Scientist: The target is a C1q domain-containing protein from pufferfish (Tetraodontidae): AQFFRACGWTLNSCHVEVWCLFPTGVLFTAVLQTGGNVGPFQGDTTLIFNRAITNVGEAYDISTGLFKAPVTGYYCFSFSYQADKREQSGLTLMKNSEAIVKAFNSNKPGSQHVDNASSTACLELQQGDKVSVVLPNGCHVCGIGGTTSFTGFLISKA

The starting nanobody, numbered sequentially, is: QVQLQESGGGLVQAGGSLRLSCAASGSSVSTNIVTWYRQAPGKQREWVATMLENGNIYYASSVEGRFTLSRDNAKNTVYLQMNSLKPEDTAVYYCNLYKGDKHYWGQGTQVTVSS

A model of the two together, with the target as the first chain:
């Protein structure tokens, strides 16, 4: 919960602090808005989801591509991507330097449809832990129309 | 202590070019994330371009193909080359360096593009 300052009294002034309960939330959804494919890059590369649809609590940094846990607690993260089926594609969800869950597409002969994939993980994080999405070396994803996205939110404080 | 100084802004006619510089001290541009933002009068600050530690570069869709981010490690400076400038590129341009979970900002440089 988010608190306003409550009214208070002192000996030499009337000082009223008002506490209002706002929902305390940590929630973001961000998309790639680059105008084309992202990647392939040389080396594994943190993706920067550069357009925040929602960023309550401001824990996702659109300039670095990093989520930083503002409180210790349980969080859920999900990514989804679209990619050309003729190209290698995949993403890895990272906690700090540790790979947590991945999604990849393999080629399928005879199809003209683009590929879509997603992965989701719920994690216990300590305050200051970082979560990101990495594009593996040689992979690509689509950066048009919000077809590649990253979402995260706090479930509960620990 | 990290300090950033932007320079290279000015007045230019539409279709023209400018090169902005962000000179850093107290930290290296080659080992940190460096980002350009811009803010037009009465508008929120807008992300422009980011260079990651590994040298990969991301651009906002509004500037891709016209702006180029580069760095000179010997001068500890990041450059934003702005070509084919449009009146909507008019803004104060800010350099940002991300280090140690903190953002460090320069004071900004004014770019004005006349029609």
């Amino acid at each position: 919960a988010q608190f306003f300052r409550a009214c208070g009294w002192t000996l030499n002034s009337c000082h009223v602090e008002v506490w209002c309960l706002f929902p305390t939330g940590v929630l973001f959804t961000a998309v790639l808005q680059t105008g084309g494919n992202v990647g392939p890059f040389q080396g594994d590369t943190t993706l920067i989801f550069n357009r925040a649809i929602t960023n309550v609590g401001e824990a996702y940094d659109i300039s670095t591509g990093l989520f930083k846990a503002p409180v210790t607690g349980y969080y859920c993260f999900s990514f989804s991507y679209q990619a050309d089926k003729r190209e290698q594609s995949g993403l890895t969800l990272m906690k700090n330097s540790e790979a947590i869950v991945k999604a990849f597409n393999s080629n399928k002969p005879g199809s003209q449809h683009v590929d879509n994939a997603s992965s989701t993980a719920c994690l216990e994080l300590q305050q200051g832990d970082k979560v990101s999405v990495v594009l593996p070396n040689g992979c690509h994803v689509c950066g048009i129309g919000g077809t590649t996205s990253f979402t995260g939110f706090l479930i509960s404080k620990a | 202590q990290v300090q950033l100084q932007e320079s290279g802004g000015g007045l230019v006619q539409a279709g023209g070019s400018l090169r902005l510089s962000c000179a850093a001290s107290g930290s290296s541009v080659s080992t940190n994330i460096v980002t350009w933002y811009r803010q037009a009068p009465g508008k929120q600050r807008e992300w422009v371009a980011t260079m990651l530690e590994n040298g990969n570069i991301y651009y906002a869709s509004s500037v891709e193909g016209r702006f180029t981010l580069s760095r000179d490690n010997a001068k500890n400076t990041v450059y934003l080359q702005m070509n084919s400038l449009k009146p909507e590129d008019t803004a104060v341009y800010y350099c940002n360096l991300y280090k140690g979970d903190k953002h460090y900002w320069g004071q900004g440089t004014q770019v004005t593009v006349s029609s």

Colleague: Every structure here, and every gain, loss or tie, is a computational estimate rather than a measurement.

Scientist: In CDR2, the binder's T50 rests against target I48. What does T50A do?

Colleague: It is predicted to stabilize the complex greatly, and becomes the working design. Alanine only grazes I48, but binder W47 now meets target I62, and binder N54 hydrogen-bonds to target T45. A smaller side chain probably lets the surrounding surfaces settle together.

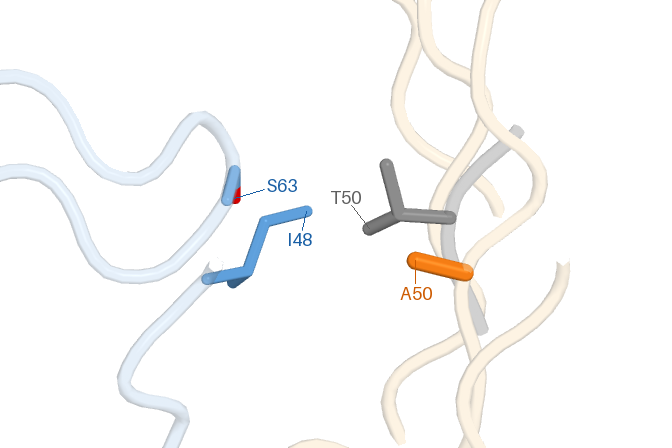
T50A near target I48 and S63, with old side chains gray, new ones orange and target residues blue. Here and below, any dashes link polar atoms that lie close in one sampled model; the description keeps to bonds found in a majority of the models.

Scientist: And L52F+Y59K? In CDR2, L52 lies against target I48, while Y59 skims target Q33, T34 and G35.

Colleague: Predicted affinity falls sharply. F52 spreads over target T45, T46 and I48, but binder N54 loses its bond to T45. The ring may disturb that spot, though the lysine could also be responsible.

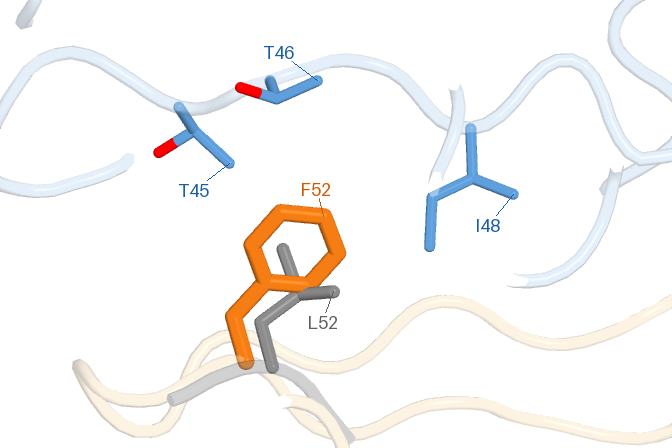
L52F with target T45, T46 and I48.

Scientist: What about Y59F alone, at that same light contact?

Colleague: Predicted affinity is essentially unchanged, so Y59 stays. Phenylalanine brushes the same residues, suggesting the hydroxyl contributes little.

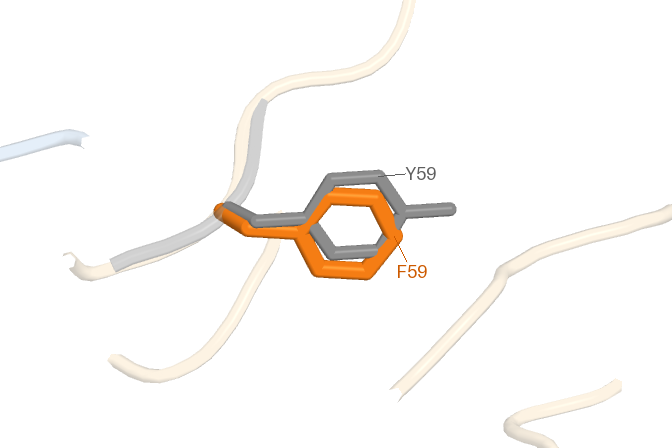
Y59F, with no target residue near enough to draw.

Scientist: A50 only grazes target I48. How does A50W fare?

Colleague: This variant is expected to be a much weaker binder. It has no reliable modelled pose, but tryptophan is plausibly too bulky for this space.

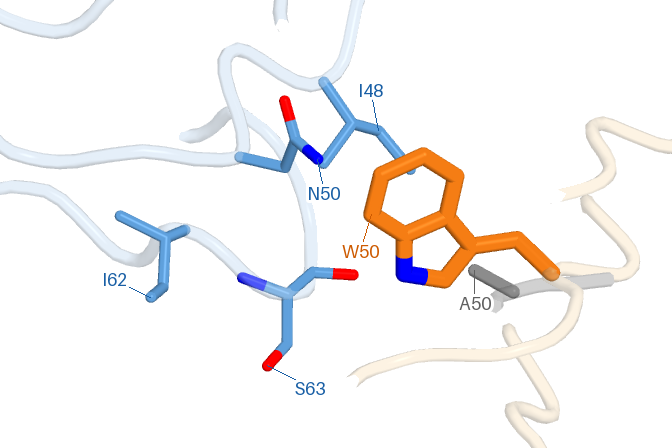
A50W with target I48, N50, I62 and S63.

Scientist: Take N56E+Y58W in CDR2. N56 touches target F41 and hydrogen-bonds to T45. Y58 sits against target V38, F41, L47 and I48, bonding to the T46 and I48 backbone.

Colleague: The pair is predicted to destabilize the complex severely. The nonpolar contacts survive and W58 reaches target L32, but both positions lose their hydrogen bonds. Those losses, the added charge or the larger ring could be responsible.

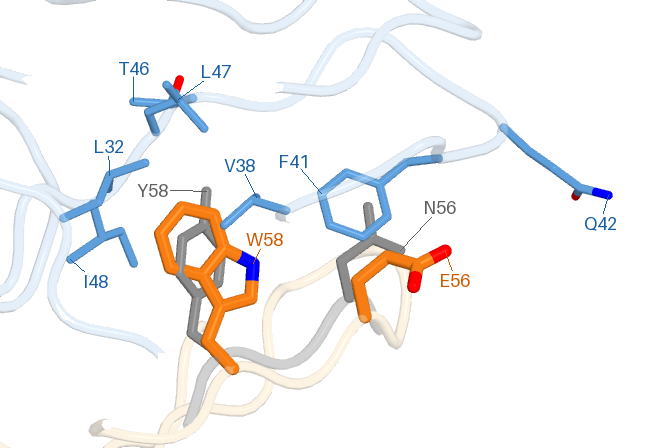
N56E+Y58W with target residues including V38, F41, L47 and I48.

Scientist: And A50T+H103N? A50 is beside target I48, and H103 in CDR3 hydrogen-bonds to target D61.

Colleague: That is expected to reduce affinity greatly, and no dependable pose emerges. Restoring threonine undoes a favorable swap, so we can't tell what losing histidine costs.

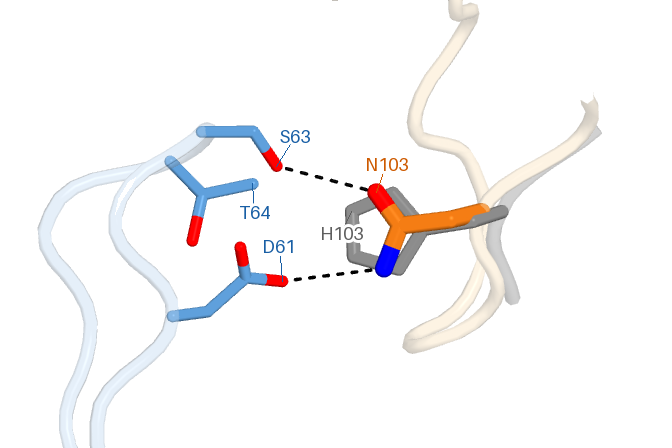
H103N with target D61, S63 and T64.

Scientist: What happens with I57A+Y59T? In CDR2, I57 brushes target F41, and Y59 skims target Q33 through G35.

Colleague: Predicted affinity rises, and both swaps enter the working design. Their own contacts remain faint, but binder T35, N54 and N56 gain hydrogen bonds to the backbone of target S63, D44 and Q42, respectively. Trimming these side chains may help their neighbors settle, though neither swap can be credited alone.

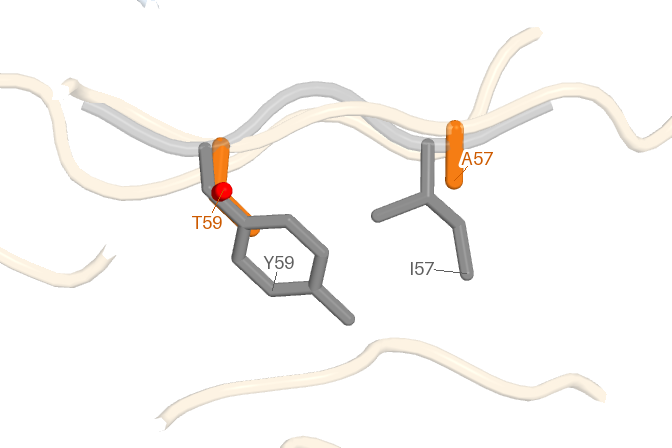
I57A+Y59T, with no target residue within drawing range.

Scientist: How about L52R+T59Y, with L52 against target I48 and T59 just reaching target Q33 and T34?

Colleague: It is expected to be a far weaker binder. R52 still meets I48, but binder N54, N56 and Y58 each lose a bond to the target's backbone. Arginine may suit this nonpolar contact poorly, and restoring tyrosine may undo part of the previous gain.

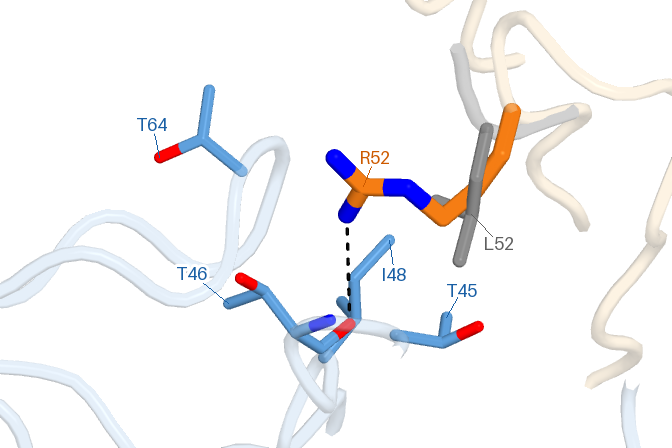
L52R with target T45, T46, I48 and T64.

Scientist: E53 in CDR2 has no lasting contact with the target. Does E53P matter?

Colleague: Predicted affinity holds about level, and E53 stays. Proline makes no lasting contact either, and the loop apparently tolerates its rigidity.

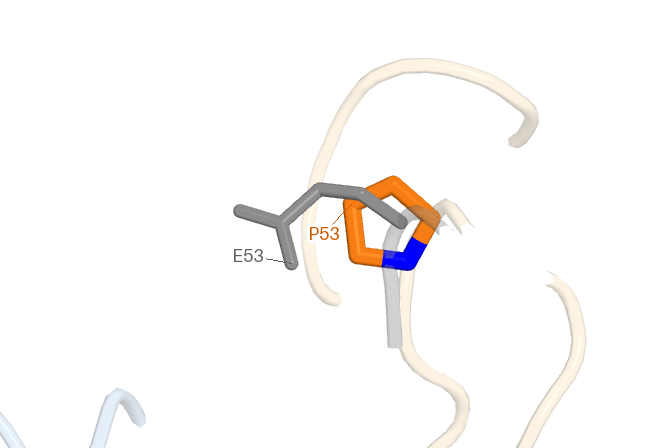
E53P, with no target residue close enough to show.

Scientist: Consider I33G+D101Y. I33 in CDR1 leans on target T64, and D101 in CDR3 forms salt bridges with target K68 and K130.

Colleague: Together they are predicted to destabilize the complex markedly. No trustworthy pose results, but glycine removes a packing side chain and tyrosine removes the charge, so either could hurt.

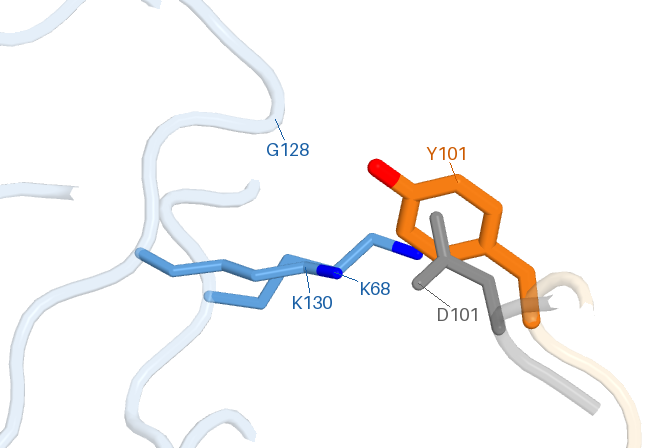
D101Y, overlaid on the earlier design's pose, with target K68, G128 and K130.

Scientist: And Y58M+N96T? Y58 now contacts target T34, V38, F41 and I48, and bonds to the I48 backbone. N96 in CDR3 grazes target S63.

Colleague: This pair is expected to enhance affinity, and the working design takes both. M58 lies against target V38, L47 and I48 without the hydrogen bond, while T96 still only grazes S63. Flexible methionine may fit that hydrophobic patch better, but its effect can't be separated from threonine's.

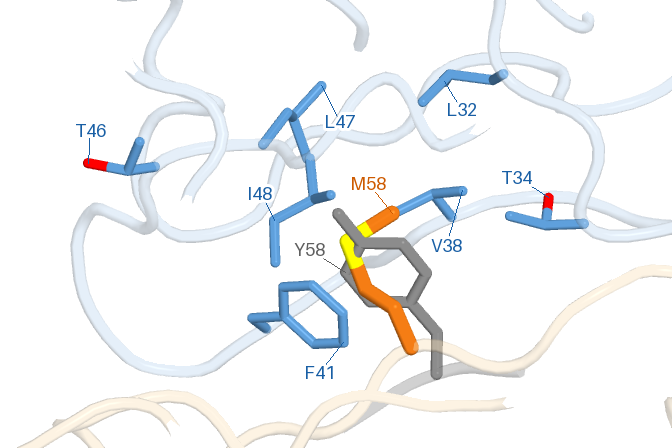
Y58M with target residues including V38, F41, L47 and I48.

Scientist: What of T59Q+D101Y? T59 brushes target Q33 and T34, and D101 pairs with the target's two lysines.

Colleague: Predicted affinity falls. Q59 keeps the same faint contacts, while Y101 rests on K68 without salt bridges. Losing the charge pairing is the likelier cause.

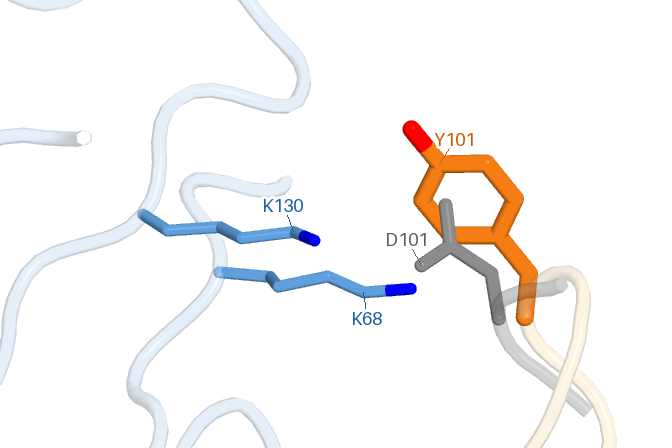
D101Y with target K68 and K130.

Scientist: Then T59S+Y98W? T59 has those light contacts, and Y98 in CDR3 sits against target T64.

Colleague: The variant is expected to bind much more weakly. S59 and W98 keep the same partners, but binder D101 loses its salt bridge to target K130. The larger ring may displace CDR3, although serine could contribute.

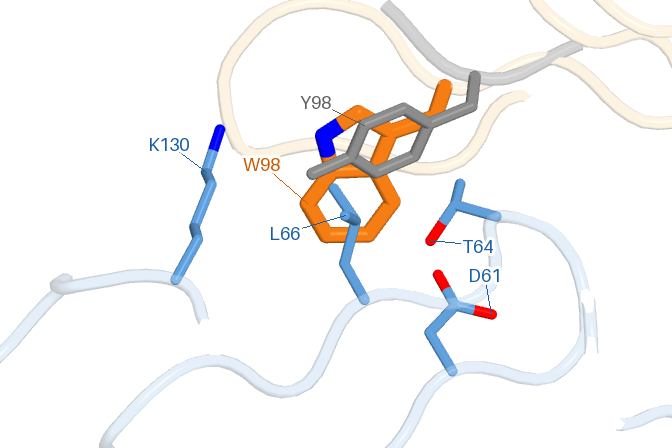
Y98W with target D61, T64, L66 and K130.

Scientist: How does T96S+D101H compare? T96 grazes target S63, and D101 bridges target K68 and K130.

Colleague: It is expected to reduce affinity. S96 stays at the edge of S63, and H101 scarcely reaches the lysines. Histidine offers them no negative charge, which probably matters more than the methyl lost at 96.

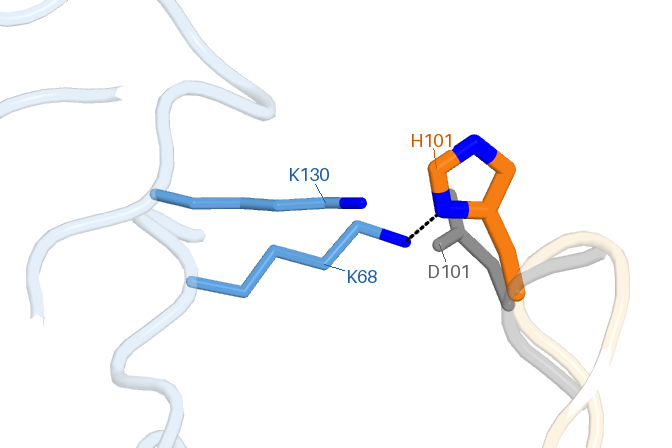
D101H with target K68 and K130.

Scientist: And N54L+D101Y? N54 in CDR2 hydrogen-bonds to target T45 and the D44 backbone, while D101 has its salt bridges.

Colleague: These swaps are predicted to destabilize the complex. L54 touches target G43, Y101 lies against both lysines, and binder E53 gains hydrogen bonds to target T46. The new contacts apparently fail to repay the lost polar pairings.

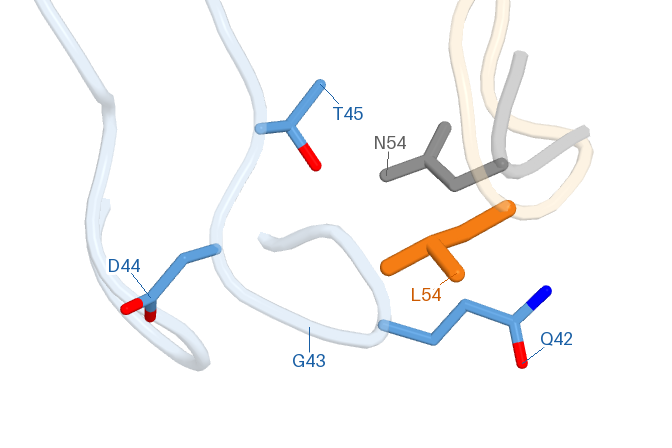
N54L with target Q42, G43, D44 and T45.

Scientist: What about A50L+L52I? A50 skims target I48, and L52 presses against it.

Colleague: Predicted affinity drops steeply, with no credible pose to inspect. Leucine at 50 fits the pattern of larger residues faring poorly there, though isoleucine's branching at 52 may also interfere.

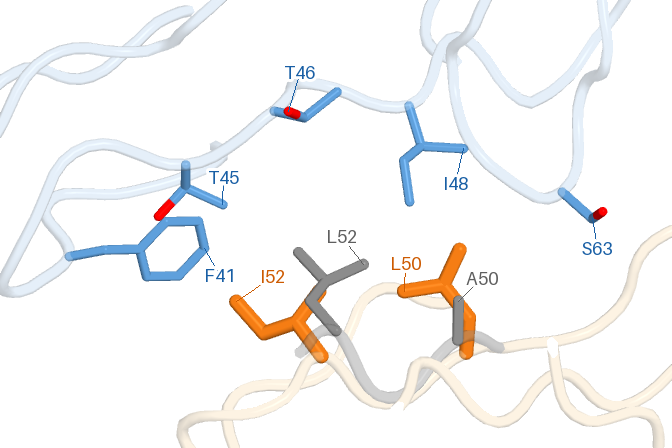
A50L+L52I with target F41, T45, T46, I48 and S63.

Scientist: Which design comes out best overall?

Colleague: The one carrying T50A+I57A+Y58M+Y59T+N96T, expected to be a much stronger binder than the start: QVQLQESGGGLVQAGGSLRLSCAASGSSVSTNIVTWYRQAPGKQREWVAAMLENGNAMTASSVEGRFTLSRDNAKNTVYLQMNSLKPEDTAVYYCTLYKGDKHYWGQGTQVTVSS

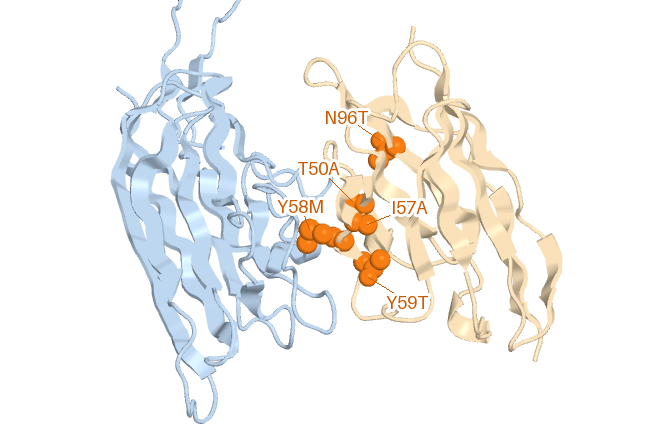
The final complex, target pale blue and binder pale orange, with side chains that differ from the start as orange spheres.

Scientist: So what does this target want from a binder?

Colleague: The predictions favor nonpolar side chains around target V38, L47 and I48, supplied by binder W47, L52 and M58, with a small alanine at 50. Smaller residues at binder 57 and 59 help as a pair.

Polar partners surround that patch. Binder N54 and N56 hydrogen-bond to target T45, binder T35 and Y37 to target S63, and binder H103 to target D61. Binder I33 and Y98 cover target T64, and a negative charge at binder 101 suits target K68 and K130.

The predictions argue most clearly against bulk at 50. They also disfavor replacing L52, N54, N56 or D101, or enlarging Y98, though that evidence comes entirely from paired swaps.